The target is the FlgN protein from Eubacteriales.

Target sequence: MEELFASLNQIIEYLNQIYTITQNQTTILLDSNHAGESLDLIEEMAAYKNEVTLELEKTEQIFQGLYNRDKAEITDPEIQKLLKQTVSHVLGLKDKVIQLEQQNVLIMQDLLRRLTEKVEIPKSQAQVANAYKQHSKE

Starting binder: DDDDDDDDDDEEEKIKKRLKKIILLTQLFEVFIEIVALFLFEKIYRDFFEDDDDDDDDDEEEEEEEEEEAEEELQKLMEEFRALMEKLQKIK

All structures and binding effects described here are computed predictions, not measurements.

## Round 1

D9P+F39W leaves predicted binding essentially unchanged, so the parent sequence stays. Binder Phe39 lies against target Phe63 and Gln64, whereas the larger tryptophan finds no stable contact. Pro9, replacing an aspartate with no lasting partner, only grazes target Lys123. The phenylalanine's contacts appear dispensable here.

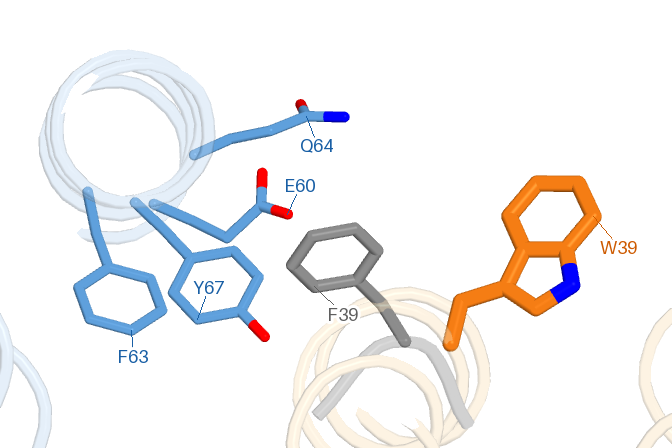
F39W near target Phe63 and Gln64, with the old side chain gray, the new one orange and target residues blue. Here and below, any dashes link polar atoms that lie close in one sampled model; the discussion ignores those that don't recur across predictions.

## Round 2

K43A is expected to help and enters the parent sequence. Binder Lys43 hardly reaches target Tyr67, but alanine sits against it, and binder Leu40 gains contact with target Val87. A methyl group may let the helix settle closer than a long, charged side chain does.

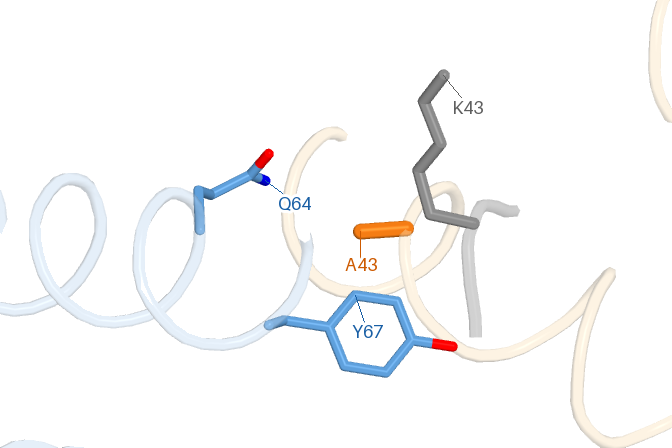
K43A beside target Gln64 and Tyr67.

## Round 3

F29L+I91L brings a predicted gain, and both substitutions are kept. Binder Phe29 touches target Ile18, Lys49, Thr53, Val97 and Glu101; leucine retains only Lys49 and Thr53. Position 91, on the binder's second helix, has no steady target contact either way. Leucine might fit more easily than the rigid ring at 29, but the contacts do not explain the gain, and neither substitution can be credited alone.

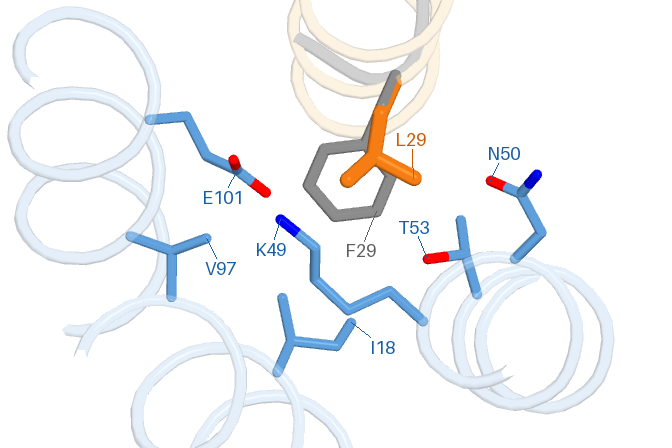
F29L among target Ile18, Lys49, Thr53, Val97 and Glu101.

## Round 4

With T26S+K90A, predicted binding is about the same, and neither is adopted. Binder Thr26 rests on target Glu101, Val105 and Met108. Serine, a methyl group smaller, gives up the two hydrophobic partners but hydrogen-bonds to Glu101, perhaps an even trade. Binder position 90 stays out of the interface.

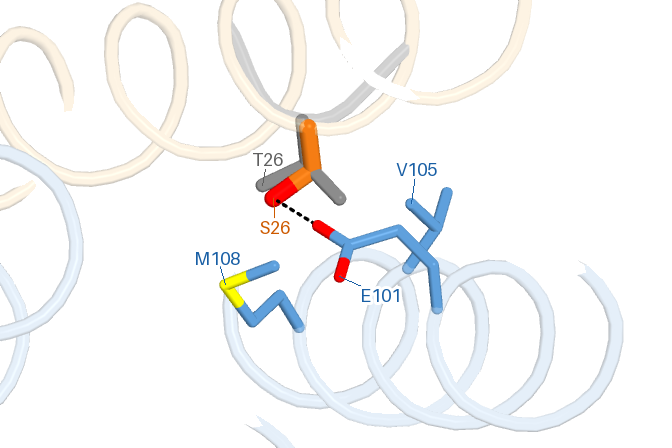
T26S with target Glu101, Val105 and Met108.

## Round 5

The L29F+F39N variant is predicted to bind worse and is dropped. Restoring binder Phe29 recovers contacts with target Ile18 and Glu101, while Asn39 keeps the backbone hydrogen bond to target Gln64. The loss agrees with round 3 in suggesting a preference for leucine at 29 despite its smaller footprint, although the asparagine could also be responsible.

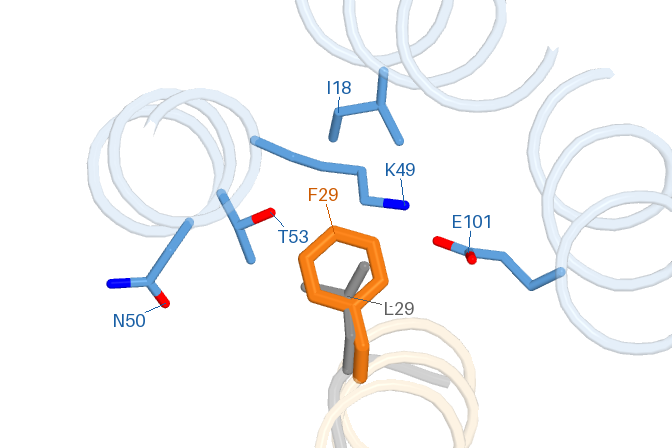
L29F facing target Ile18, Lys49, Thr53 and Glu101.

## Round 6

I23L+I44R produces a large predicted loss, leaving the parent sequence in place. Binder Leu23 keeps isoleucine's contacts with target Met108 and Gln109 and adds Val105. Binder Ile44 occupies a hydrophobic patch of target Phe63, Tyr67, Leu83 and Val87; arginine loses Leu83 and hydrogen-bonds to Gln64. Placing a charge among nonpolar groups is the likelier cause, since one hydrogen bond seldom repays the cost of removing water from it.

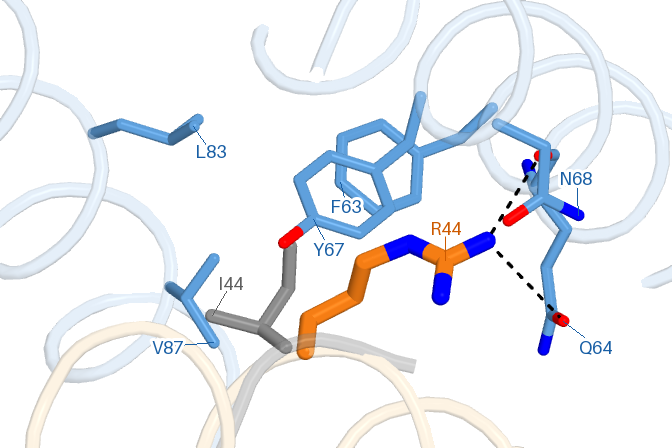
I44R amid target Phe63, Gln64, Tyr67, Leu83 and Val87.

## Round 7

Q27M+L29K is expected to hurt and is not kept. Binder Met27 touches target Val105 just as glutamine does. Lys29 still contacts target Thr53, but puts a positive charge near target Lys49, where leucine offers a neutral surface. Repulsion is a plausible explanation, though the methionine may contribute.

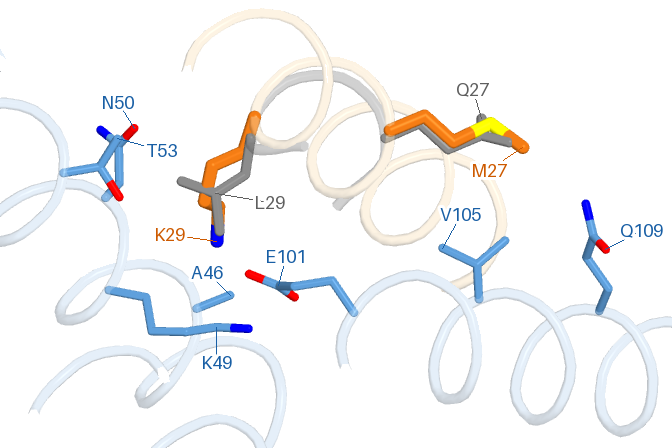
L29K and Q27M with target Lys49, Thr53 and Val105.

## Round 8

Predicted binding is reduced by R18K+A43N, so both are discarded. Binder Arg18 forms salt bridges with target Asp40 and Glu43; lysine, lacking the broad guanidinium group, holds only Asp40, although binder Lys21 picks up Glu43. Asn43 loses alanine's close contact and backbone hydrogen bond with target Tyr67. Either change could account for the result.

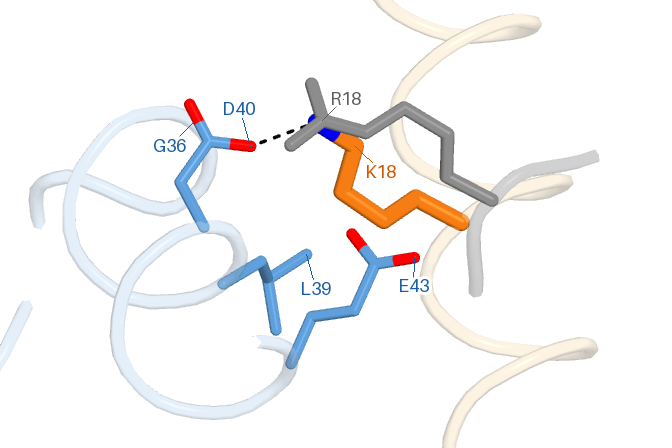
R18K beside target Leu39, Asp40 and Glu43.

## Round 9

E34D+D47G has no clear effect on predicted binding, and the parent sequence stands. Binder Asp34 preserves the salt bridge to target Lys94 but, being shorter, loses contact with Ile98. Gly47 gives up aspartate's hydrogen bond to target Tyr67 and salt bridge to Lys71. These polar links may be worth little because water competes for them, or new contacts from binder Leu40 to target Ile11 and Glu60 may compensate.

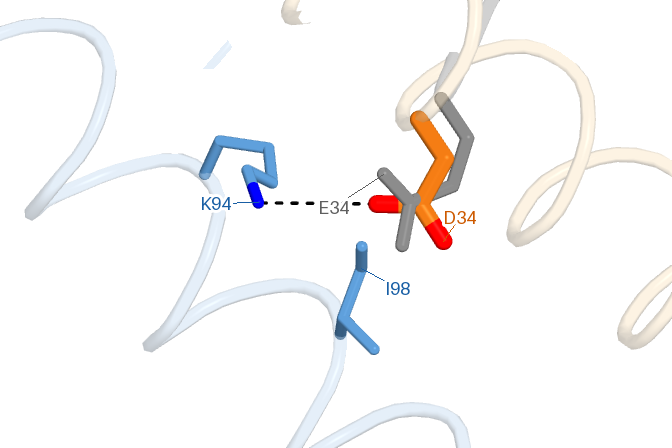
E34D next to target Lys94 and Ile98.

## Round 10

Q27L+L40D is predicted to bind far worse and is rejected. The complex cannot be modelled with confidence, so the new contacts are unknown. In the parent sequence, binder Gln27 touches target Val105, and Leu40 nestles against target Phe63 and Val90. A carboxylate in that nonpolar pocket is the stronger suspect, but Leu27 cannot be excluded.

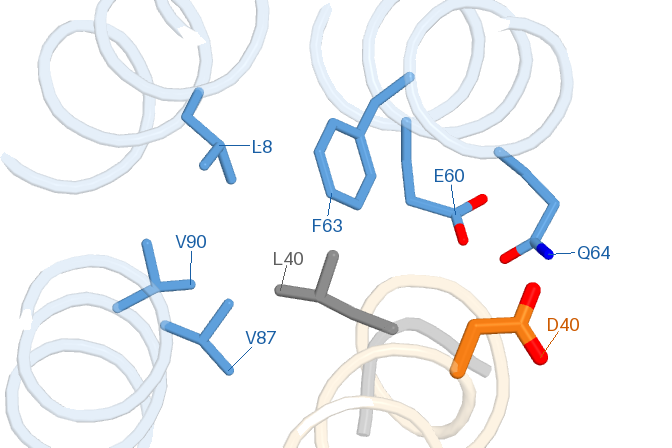
L40D with target Phe63, Val87 and Val90.

## Round 11

E30P+A43V gives a large predicted loss and is set aside. Binder Glu30 hydrogen-bonds to the backbone of target Gln102; proline loses that bond and leans on target Ile98 and Glu101. Val43 still touches target Tyr67, without alanine's backbone hydrogen bond. Proline lacks the amide hydrogen a helix needs and may distort the binder's main contact helix, while branched valine may also fit poorly.

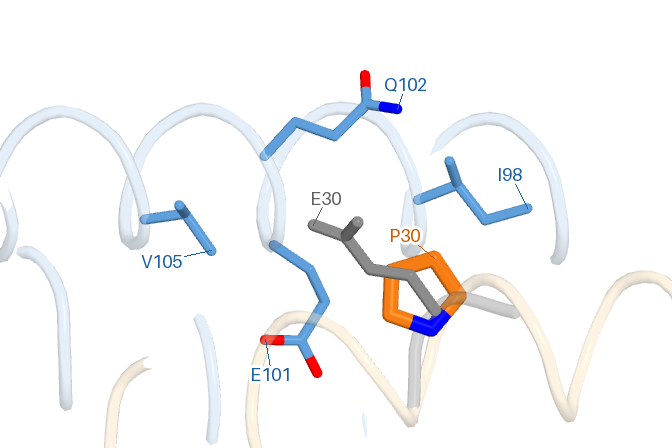
E30P near target Ile98, Glu101 and Gln102.

## Round 12

On its own, Q27Y sharply reduces predicted binding and is not retained. Binder Tyr27 keeps glutamine's contact with target Val105 and even adds a hydrogen bond to Gln109. Elsewhere, binder Thr26 loses target Met108 and binder Val36 loses target Glu57, but both also disappear in the neutral round 9. The ring may shift the helix; the contacts alone do not explain so large a loss.

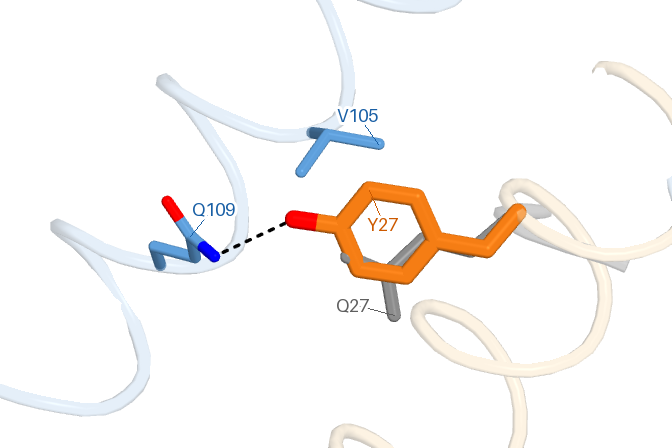
Q27Y beside target Val105 and Gln109.

## Round 13

L40I+F41H improves predicted binding, and the pair joins the parent sequence. Where binder Leu40 touches target Phe63 and Val90, isoleucine reaches Ile11, Glu60, Phe63 and Val87. Binder His41 keeps phenylalanine's contact with target Leu91 using a more polar ring. Better filling of the pocket at 40 is an attractive explanation, though the two effects cannot be separated.

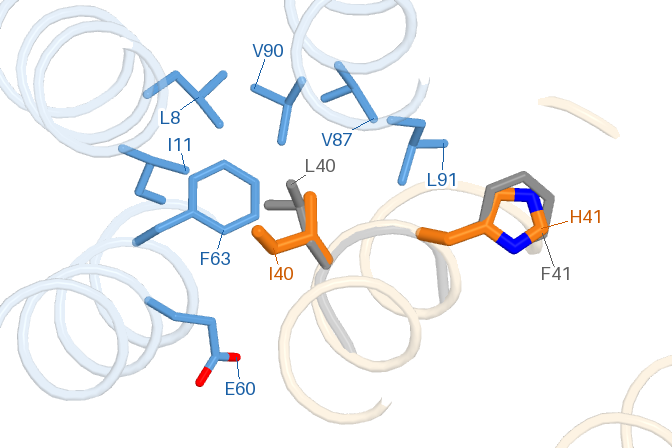
L40I and F41H with target Ile11, Glu60, Phe63, Val87 and Leu91.

## Round 14

I23F+E30Q is expected to hurt badly, and neither goes forward. Binder Phe23 trades isoleucine's contact with target Met108 for Val105, and binder Lys16 loses target Leu112. Gln30 gives up glutamate's charge and its contact with target Ile98, and hydrogen-bonds to the backbone of Glu101 instead of to Gln102. The ring may prop this stretch of helix away from the target, although the change at 30 could matter too.

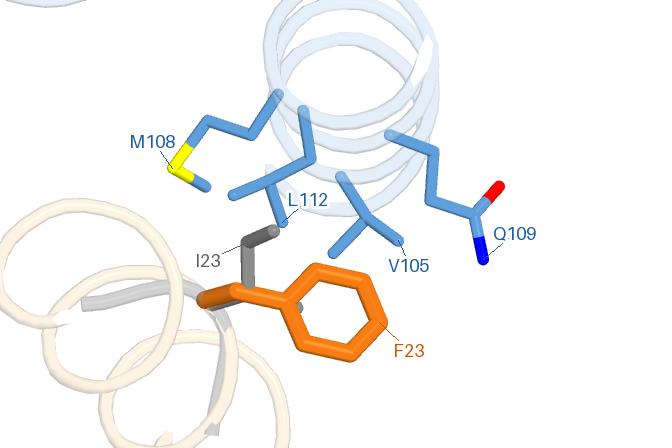
I23F with target Val105, Met108, Gln109 and Leu112.

## Round 15

The D10I+F32R variant is predicted to bind better and becomes the parent sequence. Binder Phe32 lies on a polar surface, target Thr53 and Glu57. Arginine keeps the Thr53 contact, forms a salt bridge with Glu57 and hydrogen-bonds to Asn50, which seems a better chemical match. Binder position 10 has no lasting target contact before or after, though an indirect contribution remains possible.

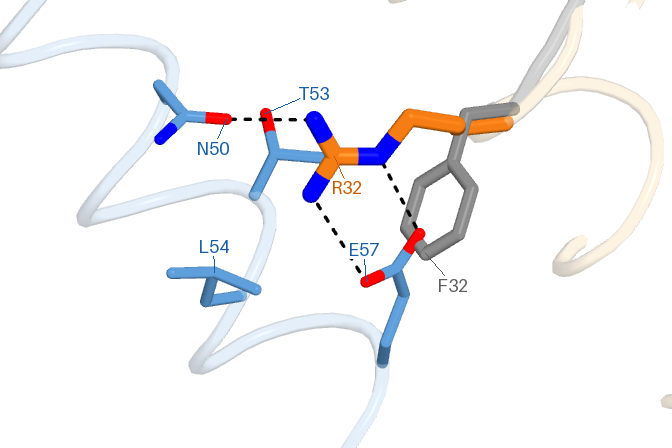
F32R facing target Asn50, Thr53 and Glu57.

## Round 16

F48L leaves predicted binding about level, so the parent sequence keeps phenylalanine. Binder Phe48 spans target Tyr67, Ile74, Gln80, Leu83 and Lys84, with a backbone hydrogen bond to the last. Leucine retains only Gln80 and Leu83, suggesting that modest hydrophobic coverage suffices at this end of the helix.

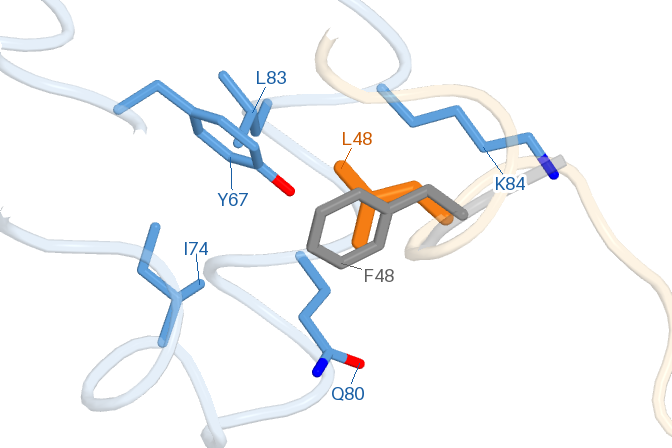
F48L among target Tyr67, Ile74, Gln80, Leu83 and Lys84.

## Round 17

D2V+V36H is a predicted loss and is discarded. Binder position 2, in a loop, has no stable target contact with either residue. Binder Val36 fits against target Leu56, Glu57 and Glu60; histidine hydrogen-bonds to Glu60 but loses Leu56. Neighboring binder Ala37 also loses target Lys94, as though the larger side chain displaces the helix.

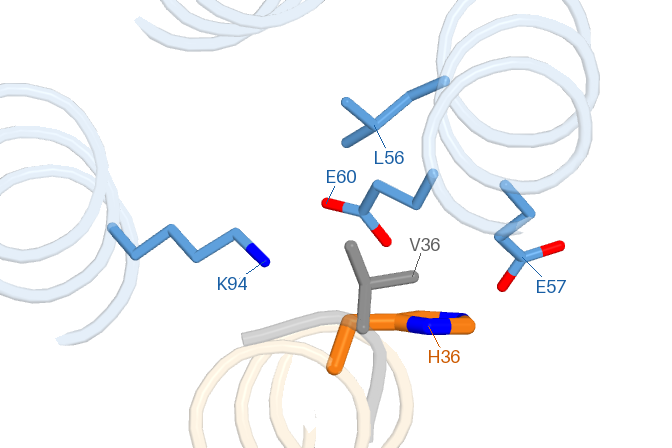
V36H with target Leu56, Glu57, Glu60 and Lys94.

## Round 18

V36H alone is also predicted to bind worse and is not kept, so D2V is not needed to explain the previous loss. Binder His36 again hydrogen-bonds to target Glu60, this time losing both Leu56 and Glu57. Binder Ile33 and Ile40 lose target Ile18 and Ile11, respectively. The new bond apparently cannot make up for the disturbed hydrophobic packing.

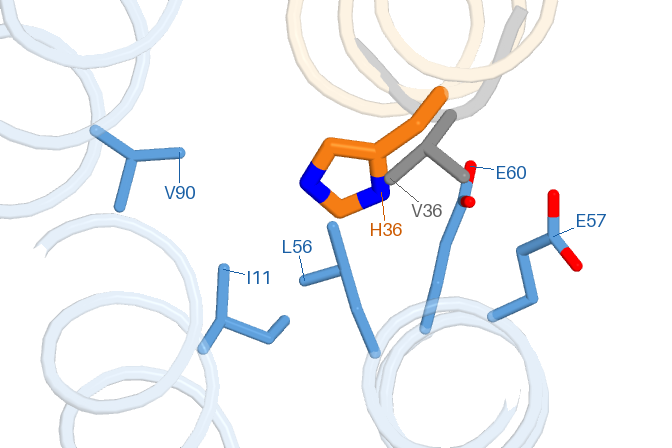
V36H near target Ile11, Leu56, Glu57 and Glu60.

## The final design and what the target favors

The best design is the one from round 15, carrying D10I+F29L+F32R+L40I+F41H+K43A+I91L. It is predicted to bind far better than the starting binder, and its interface is modelled with confidence.

Final sequence: DDDDDDDDDIEEEKIKKRLKKIILLTQLLEVRIEIVALFIHEAIYRDFFEDDDDDDDDDEEEEEEEEEEAEEELQKLMEEFRALMEKLQKLK

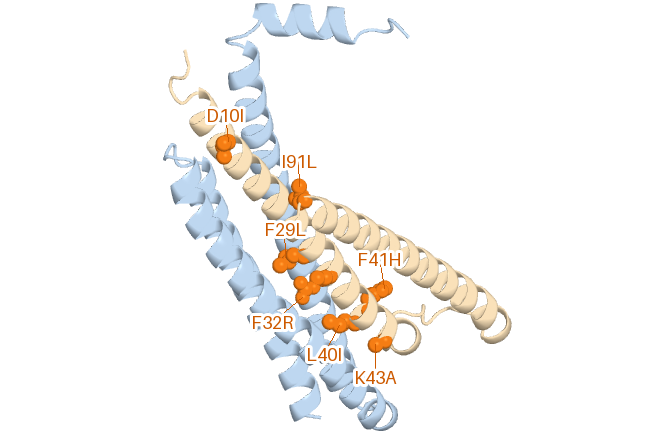
The final complex, with the target pale blue, the binder pale orange and side chains that differ from the start as orange spheres.

The predictions favor a long binder helix laying mostly aliphatic side chains along the target's helices. Binder Leu19, Ile22 and Ile23 cover target Met108, and Ile33 meets target Ile18 and Ile98, though of these only position 23 is varied. Farther along, the favored pattern is compact Val36 against target Leu56, with Ile40 and Ile44 in the hydrophobic region around target Phe63, Tyr67 and Val87. Alanine is favored at binder position 43, and leucine appears to suit 29.

Charge is favored where it has a partner: binder Arg18 with target Asp40 and Glu43, and binder Arg32 with target Glu57. Glutamine at 27 and glutamate at 30 are best retained, while binder positions 26, 34, 47 and 48 tolerate the smaller residues tried.

The clearest things to avoid are tyrosine at binder position 27 and histidine at 36, each tested alone. Paired substitutions also argue, less firmly, against charge at 40 or 44, lysine at 29, proline at 30 and phenylalanine at 23. Throughout, the predictions appear to reward side chains that match the shape and polarity of their site more than those that merely add contacts.